The target was a DUF3833 family protein from Neptunomonas, possibly one domain of it: MYLCNRVGGQVSDSSFCQPTLNIFEYFRGKTQAAGLFEDRFGRIQRSFVVSVDGTVDEGNLTLDEHFIFDDGKKEHRIWRIQNRAGSYIGFADDIPSQARGKAEGNRFSWRYQMALRAGGIPIKFAFDDKMVLFSGGVMVSRARITKWGLHVGTVTIVFTKED

The starting design was a helical minibinder of 74 residues: MDVRDAERLLRELAEIRGSLSPDEYRDVLEFYLEVLGQAKEIQADPSDSEEAREDRREMRGMLRAIREFLRELQ

The predicted pose of the binder on its target:
């Protein structure tokens, strides 16, 4: 949708212009983020920061993510993402199946399953992640987490570009 | 079987009802009833596929996680 359509040949950057989100361009270089996980009852169970190093090579985006959680634990995830004519696919070691996504204007959707330990057992949860880019390089993502179609929680992450 | 475990959790929820606001109790109860429904569907599936076995394992883990959550509410 063209929220920044020109009227009379003019577009103002101070208006409600919503920039196009190209995740290959957004994540190129260094990106910082902070986020939280809420359970289905609205309780914040975890918070974290993420440093993301993004590189683009021959149509492939690599995201090297380093998490630090509020209990001091650290996690590392590498995403490898390809754009196949507007249909994005991605892989990571802790993602048991192929992730899939689409871009539309200033928005991007990303869906995958991730195995998380619950009750001492790895359980595959479905993540439906929706991202919105704002001017100034701020991107907000919100993922709905489900199991068997049941809502179990929500992750919210705010990304910013340092450079 | 996981259905009996899910029913036990409903009784445990009832035991802590006084520790919850009415809205909290309703939300937890609705979630448990949904999980019980899933446990019944998983139990009713006669297949021995890897997917069906995985569902049974994951339901056991989910029920254990829920029990841990209830203990934290007390």
């Amino acid at each position: 949708m063209y929220l920044c359509n020109r009227v009379g040949g003019q577009v103002s950057d101070s208006s409600f212009c919503q920039p196009t989100l190209n995740i290959f361009e957004y994540f190129r270089g260094k990106t910082q983020a902070a986020g939280l996980f809420e359970d289905r009852f609205g309780r914040i169970q975890r918070s974290f920061v993420v440093s993301v190093d993004g590189t683009v090579d021959e149509g492939n985006l690599t995201l090297d993510e380093h998490f630090i959680f509020d209990d001091g634990k650290k996690e590392h995830r590498i995403w490898r993402i390809q754009n196949r004519a507007g249909s994005y696919i991605g892989f990571a070691d802790d993602i048991p199946s192929q992730a899939r996504g689409k871009a539309e204007g200033n928005r991007f959707s990303w869906r995958y399953q991730m195995a998380l330990r619950a009750g001492g057992i790895p359980i595959k949860f479905a993540f439906d992640d929706k991202m919105v880019l704002f001017s100034g390089g701020v991107m907000v993502s919100r993922a709905r987490i489900t199991k068997w179609g049941l809502h179990v929680g929500t992750v919210t992450i705010v990304f910013t570009k340092e450079d | 079987m996981d259905v009996r475990d899910a029913e036990r959790l409903l009784r445990e929820l009832a035991e802590i009802r006084g520790s919850l606001s009415p809205d909290e109790y309703r939300d937890v109860l609705e979630f448990y009833l949904e999980v019980l429904g899933q446990a019944k569907e998983i139990q009713a599936d006669p297949s021995d596929s890897e997917e069906a076995r995985e569902d049974r394992r994951e339901m056991r883990g989910m029920l254990r996680a829920i029990r841990e959550f209830l203990r934290e509410l007390q």

The target's site combined strand residues, including Ala118, Ile121, Ile123, Lys124, Phe125, Lys147, Leu150 and Val152, with the loop residues Arg40, Phe41, Arg43, Gly119 and Trp148. The binder met it with helices 2 and 3. Its Glu24, Glu34, Glu54 and Glu58 formed salt bridges with the target's Arg43, Arg40, Lys124 and Lys147, respectively, while mostly nonpolar side chains gathered around the target's Phe41 and Trp148. All structures and outcomes here came from computation, and none was checked by experiment.

Each mutant was compared with the current lead, initially the starting design, and all mutations were in the binder. The first, Arg60Leu in helix 3, was predicted to weaken binding. Arg60 had no consistent partner, whereas leucine lay against the target's Ile121, and the binder's Met62 also reached Ile123. These added hydrophobic contacts did not explain the decline.

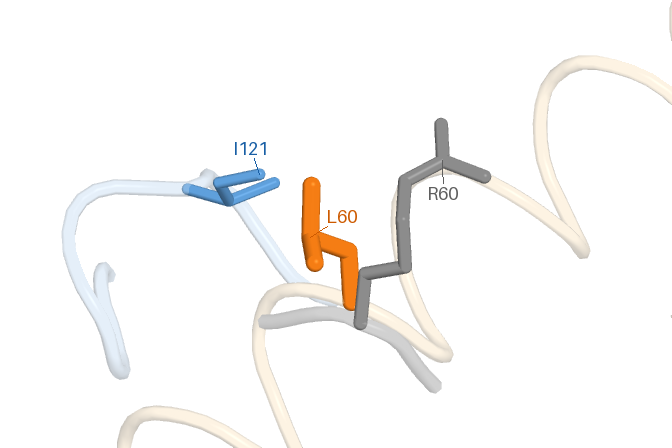
Arg60Leu beside the target's Ile121, with the old side chain in gray, the new one in orange and target residues in blue. These views use one predicted model apiece and draw its polar contacts as dashes; only those that persist from model to model count as bonds in the text.

Combining Glu24Asp, Glu54Tyr, Ala65Val and Phe69Leu was expected to reduce affinity sharply. The mutant could not be placed reliably on the target. The two glutamates had paired with the target's Arg43 and Lys124, Ala65 had rested against Ala118, and Phe69 against Phe41. With charge, reach and shape all altered, no single cause stood out.

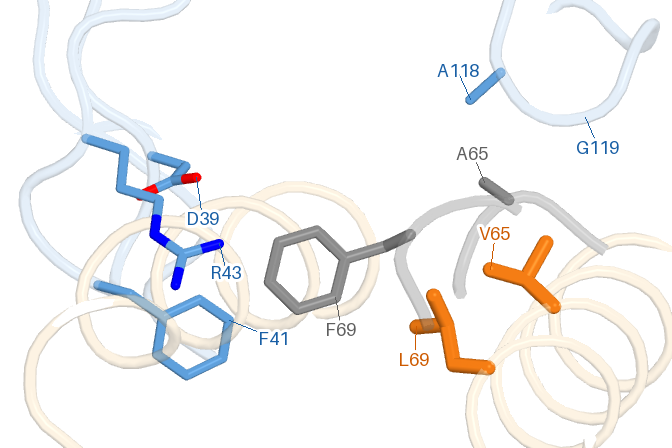
Phe69Leu and Ala65Val overlaid on the earlier pose, near the target's Phe41, Arg43, Ala118 and Gly119.

A mutant carrying Glu24Lys, Glu34Gln, Asp55Gly and Met62Phe was expected to be a much weaker binder, again without a dependable binding mode. It removed the acidic partners of the target's Arg43 and Arg40, and put a rigid ring where flexible Met62 had fitted among Phe125, Lys147 and Trp148. Any of these changes, or a helix loosened by glycine, could have contributed.

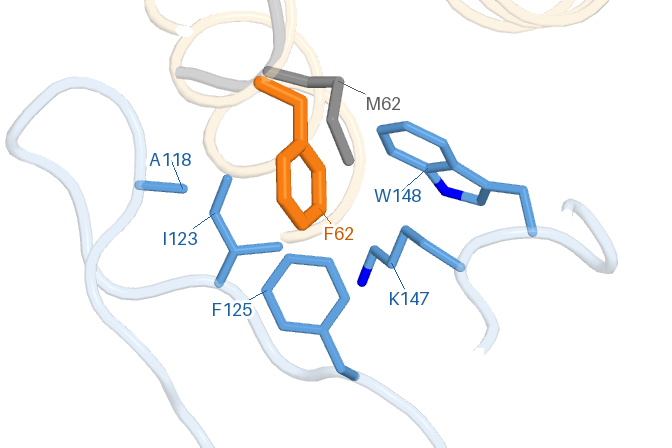
Met62Phe overlaid on the earlier pose, among the target's Ile123, Phe125, Lys147 and Trp148.

Arg4Ala, in helix 1, was predicted to stabilize the complex, and this mutant became the current lead. Neither side chain engaged the target, although the binder's Phe69 gained a contact with Arg43. Any benefit was probably indirect, perhaps from alanine's preference for helices or from less positive charge on a binder facing a basic site.

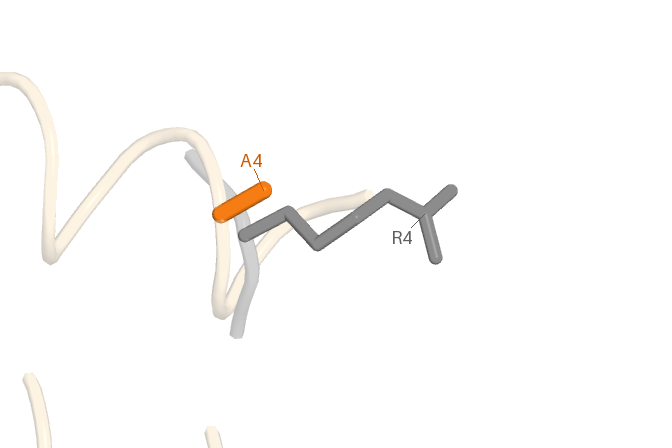
Arg4Ala, with no target residue near enough to be drawn.

Phe69Leu alone was predicted to weaken binding greatly. The helix 3 phenylalanine had lain against the target's Phe41 and Arg43, and with leucine no convincing complex emerged. Leucine kept the hydrophobic character, so the flat ring's fit against an aromatic and an arginine may have mattered in this background.

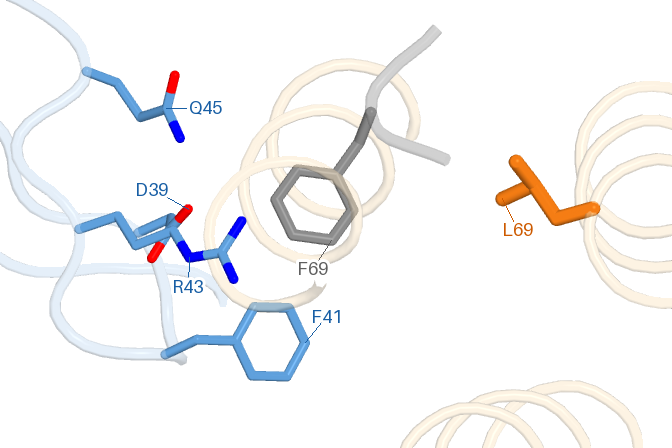
Phe69Leu overlaid on the earlier pose, near the target's Asp39, Phe41, Arg43 and Gln45.

Gly18Asp, Gln38Lys, Gly61Ala and Phe69Ser together were expected to leave affinity about the same, and the current lead was retained. Position 18 stayed out of the interface, and Lys38 leaned on the target's Trp148 as glutamine had. Ser69 gave up the ring's contacts, while Ala61 turned a glancing approach into packing with Gly119, Ile121 and Ile123. That gain may have offset the loss; in any case, Phe69 was not essential in every setting.

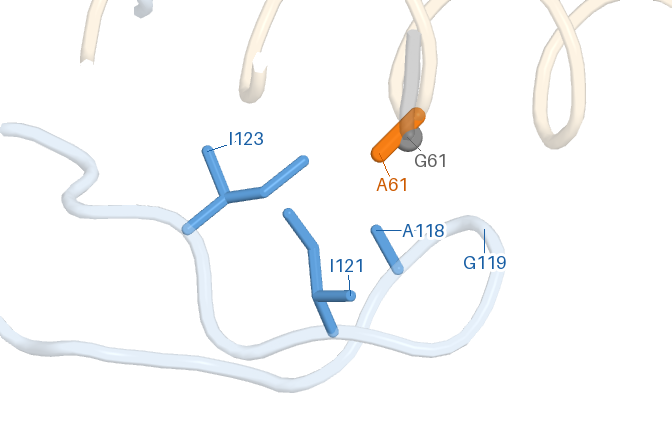
Gly61Ala beside the target's Ala118, Gly119, Ile121 and Ile123.

Arg8Gln was predicted to make little difference to binding and was not kept. This helix 1 position had no lasting target contact before or after. It removed a positive charge just as Arg4Ala had, which argued against net charge alone as the reason for that earlier gain.

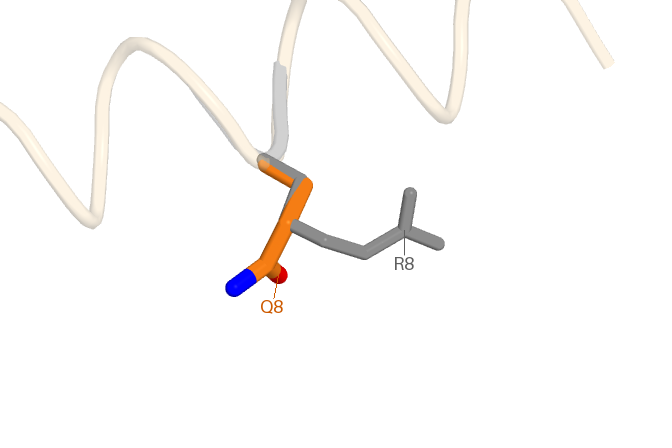
Arg8Gln, with no target residue within drawing range.

Glu58Val was predicted to destabilize the complex severely, leaving no trustworthy pose. From helix 3, Glu58 had formed a salt bridge with the target's Lys147, hydrogen-bonded to the backbone of Lys124, and lain against Ile123 and Trp148. Short, nonpolar valine could supply neither polar interaction.

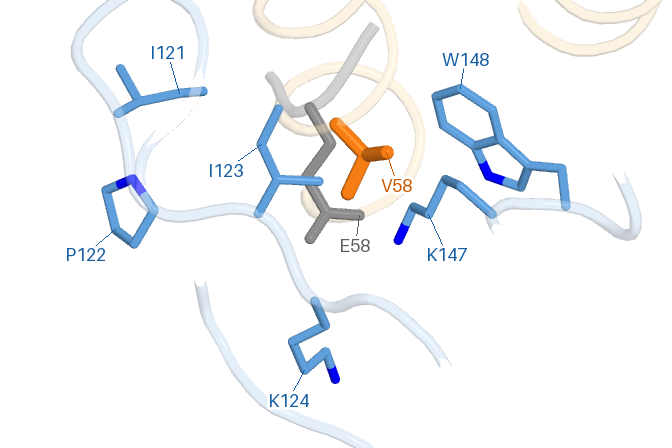
Glu58Val overlaid on the earlier pose, near the target's Ile123, Lys124, Lys147 and Trp148.

With Asp27Ser in helix 2, expected affinity was essentially unchanged, and the current lead stayed. Serine touched the target's Phe41 as aspartate had, suggesting that this contact needed no charge. The binder's Phe69 lost its contact with Arg43 at no evident cost.

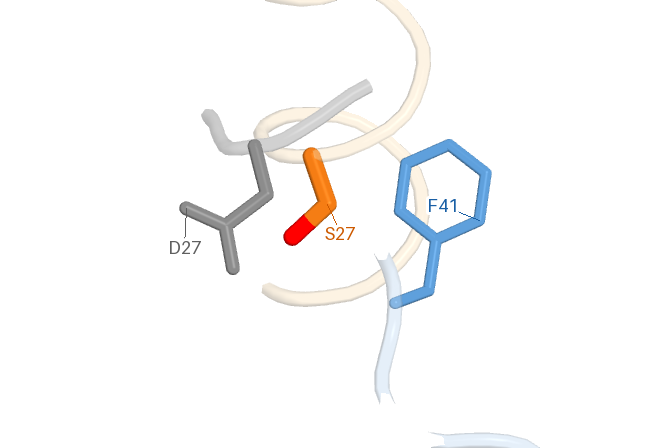
Asp27Ser next to the target's Phe41.

The combination of Phe31Leu, Glu54Gln, Glu58Asp and Met59Leu was expected to be a far weaker binder. Its position on the target was unresolved. Although each swap looked conservative, together they removed the ring that met the target's Arg40, Phe41 and Val152, neutralized the partner of Lys124, shortened the partner of Lys147, and reshaped a contact with Trp148. Their separate costs could not be distinguished.

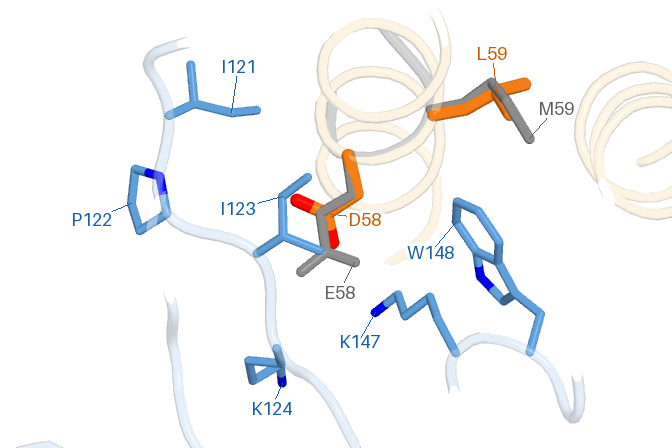
Glu58Asp and Met59Leu overlaid on the earlier pose, near the target's Ile123, Lys124, Lys147 and Trp148.

Val28Leu, Phe31Ser, Met62Asp and Phe69His were jointly predicted to weaken binding. The binder adopted a different pose, in which positions 28, 31 and 69 left the target's Phe41. Leu28 only grazed Gly119 and Gly120, Ser31 hydrogen-bonded to the Gly119 backbone, and His69 bonded to the Gly120 backbone beside Ile121. Asp62 lay against Ile123 and Trp148 and hydrogen-bonded to the latter. These polar contacts apparently did not make up for the original hydrophobic arrangement.

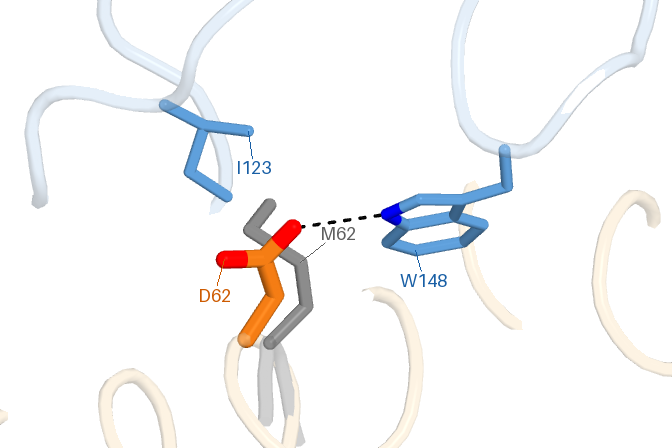
Met62Asp near the target's Ile123 and Trp148, with the old binder superimposed on the new pose.

Glu58Leu was expected to reduce affinity drastically, and no credible docking arrangement was found. Leucine was closer to glutamate in length than valine and could in principle have suited the target's Ile123 and Trp148. Its similar result pointed to the lost interactions with Lys147 and the Lys124 backbone.

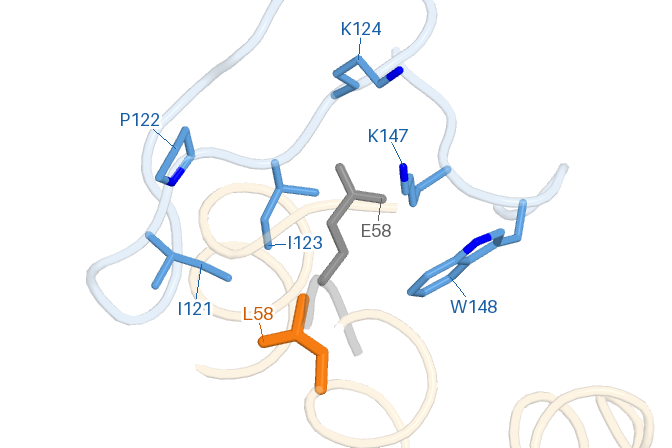
Glu58Leu overlaid on the earlier pose, near the target's Ile123, Lys124, Lys147 and Trp148.

Phe31Gln, in helix 2, was predicted to destabilize the complex greatly. The pose became uncertain without the ring that had spanned the target's Arg40, Phe41 and Val152. That largely nonpolar patch probably needed a broad hydrophobic face, consistent with the poorer predictions for the mutants containing leucine or serine here.

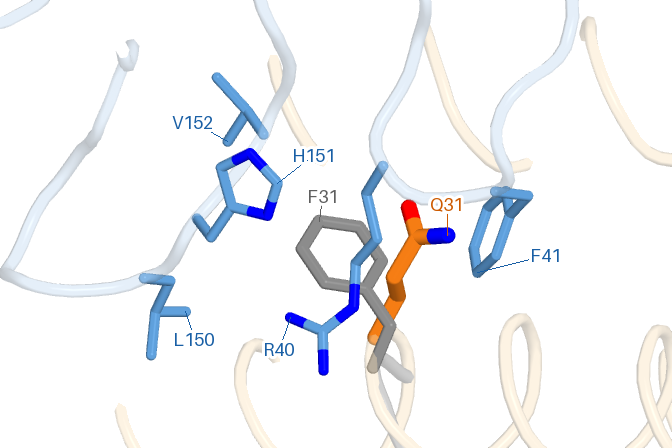
Phe31Gln overlaid on the earlier pose, near the target's Arg40, Phe41, Leu150 and Val152.

Leu73Asn, at the end of helix 3, was expected to give a much weaker binder. Both side chains merely brushed the target's Arg43, but the binder's Glu34 lost its salt bridge to Arg40 and Phe69 lost its contact with Arg43. The local contact could not explain so large an effect; leucine may have helped hold the helices in place.

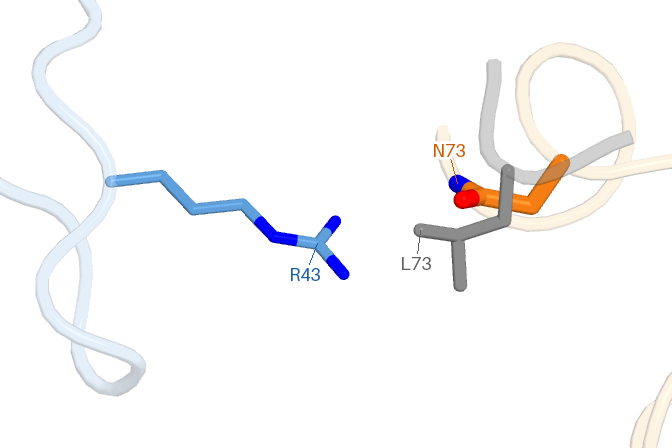
Leu73Asn near the target's Arg43.

Together, Asp55Tyr, Arg57Val, Glu58Gln and Arg64Glu were predicted to weaken binding substantially, with no well-defined complex. In the current lead, Asp55 hydrogen-bonded to the target's Trp148, Arg57 skimmed Ile121, and Arg64 lay against Gly119. Gln58 preserved glutamate's length but lacked the charge to pair with Lys147. That fitted the other results at position 58, though the accompanying mutations prevented firm attribution.

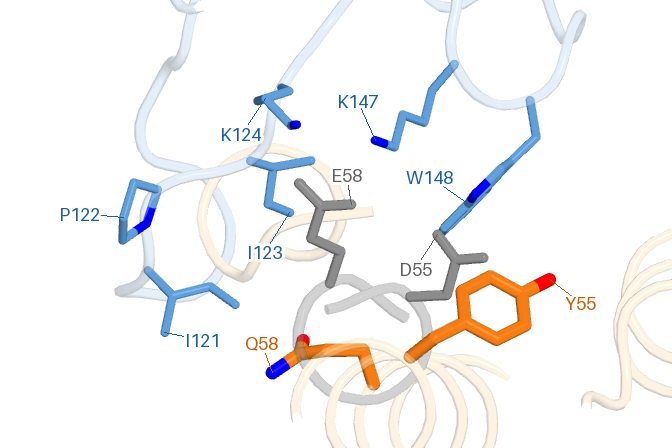
Glu58Gln and Asp55Tyr overlaid on the earlier pose, near the target's Ile123, Lys124, Lys147 and Trp148.

Met59Leu by itself was expected to reduce affinity. Leucine still met the target's Trp148 from helix 3, but the binder's Glu58 lost contact with that ring and Glu34 lost its salt bridge to Arg40. A branched side chain may have seated the binder slightly differently from flexible methionine.

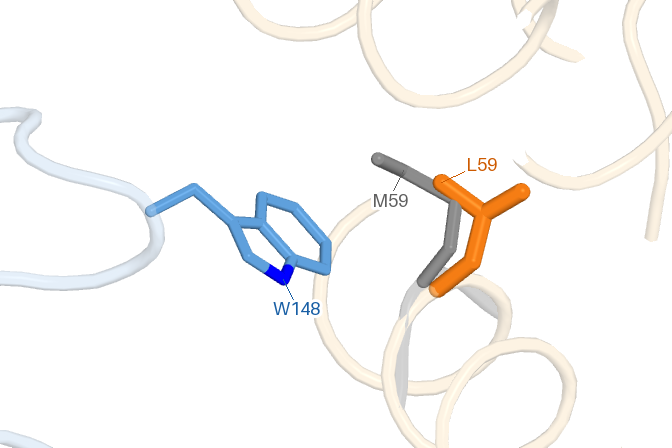
Met59Leu against the target's Trp148.

Met59His was predicted to destabilize the complex far more, leaving its geometry in doubt. Histidine was both more rigid and more polar than methionine. Taken with the leucine result, this suggested that this side of the target's Trp148 suited a pliable, nonpolar chain.

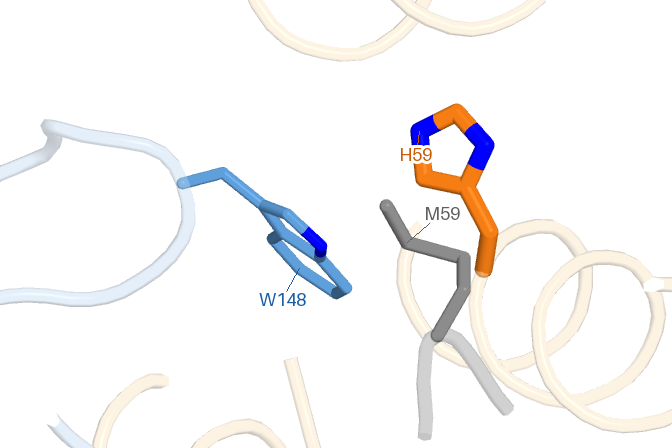
Met59His overlaid on the earlier pose, beside the target's Trp148.

A mutant with Glu30Gln, Glu50Ala, Arg60Ala and Phe69Pro was expected to be a weaker binder. Positions 30, 50 and 60 had lacked stable target contacts, and only Gln30 came into faint contact, with Arg40. Pro69 gave up the packing with Phe41 and Arg43 and may have distorted helix 3. It was a plausible cause, but was not isolated.

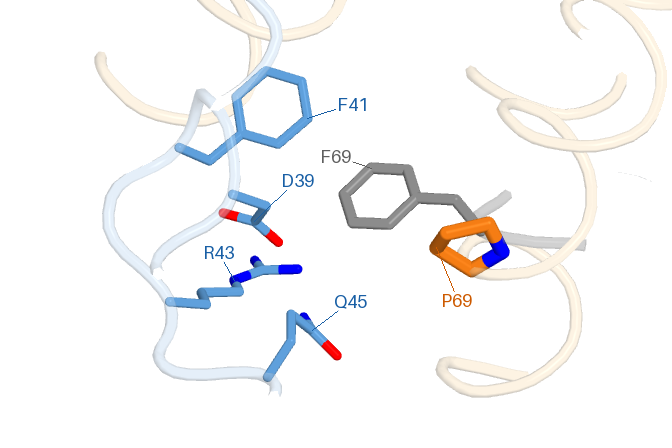
Phe69Pro near the target's Asp39, Phe41, Arg43 and Gln45.

The set of Glu24Leu, Gln38Lys, Arg57Ala and Ile66Ser was predicted to strengthen binding and became the current lead. In helix 2, Leu24 traded a salt bridge with the target's Arg43 for hydrophobic contact with Phe41, and Lys38 kept the contact with Trp148. In helix 3, position 57 still only skimmed Ile121, position 66 remained clear of the target, and Met62 lost contact with Phe125. Fuller coverage of Phe41 was a reasonable explanation, but no single mutation could be credited.

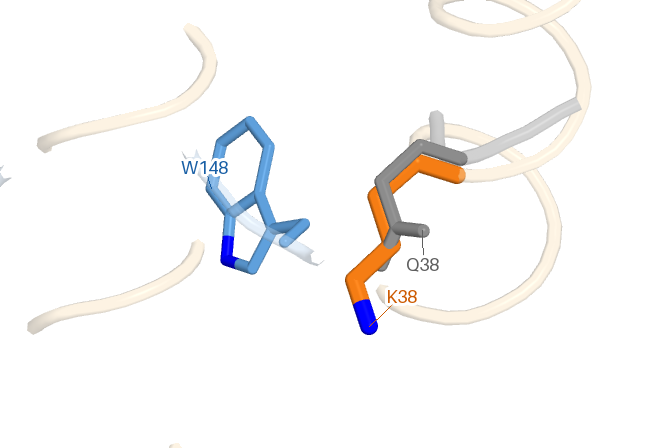
Gln38Lys against the target's Trp148.

That mutant was the best overall, carrying Arg4Ala, Glu24Leu, Gln38Lys, Arg57Ala and Ile66Ser. It had a confidently modelled interface and was expected to be a much stronger binder than the starting design.

Its sequence was: MDVADAERLLRELAEIRGSLSPDLYRDVLEFYLEVLGKAKEIQADPSDSEEAREDRAEMRGMLRASREFLRELQ

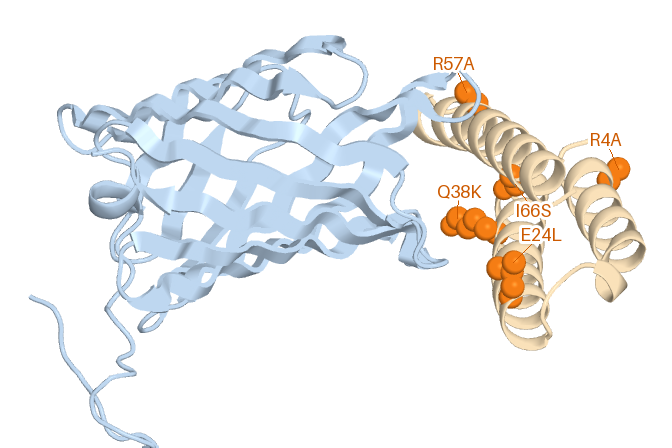
The final complex, with the target in pale blue, the binder in pale orange and side chains that differ from the start as orange spheres.

The predictions favored a binder that covered the target's two loop aromatics, Phe41 and Trp148. Around Phe41, they favored a phenylalanine at binder position 31, supported by Leu24, Val28 and Phe69, with the last dispensable in one combination. Around Trp148, they favored flexible methionine at 59, accompanied by Lys38, Ile42 and Met62. The clearest polar preference was for glutamate at 58, reaching both Lys147 and the Lys124 backbone. Glu34 and Glu54 kept their salt bridges to Arg40 and Lys124, though neither was mutated alone, while the bridge to Arg43 could be given up and position 27 accepted serine.

The predictions disfavored nonpolar residues at 58, glutamine at 31, branched or polar replacements at 59, and leucine at 60 or 69. They also argued for keeping Leu73, despite its slight contact with the target.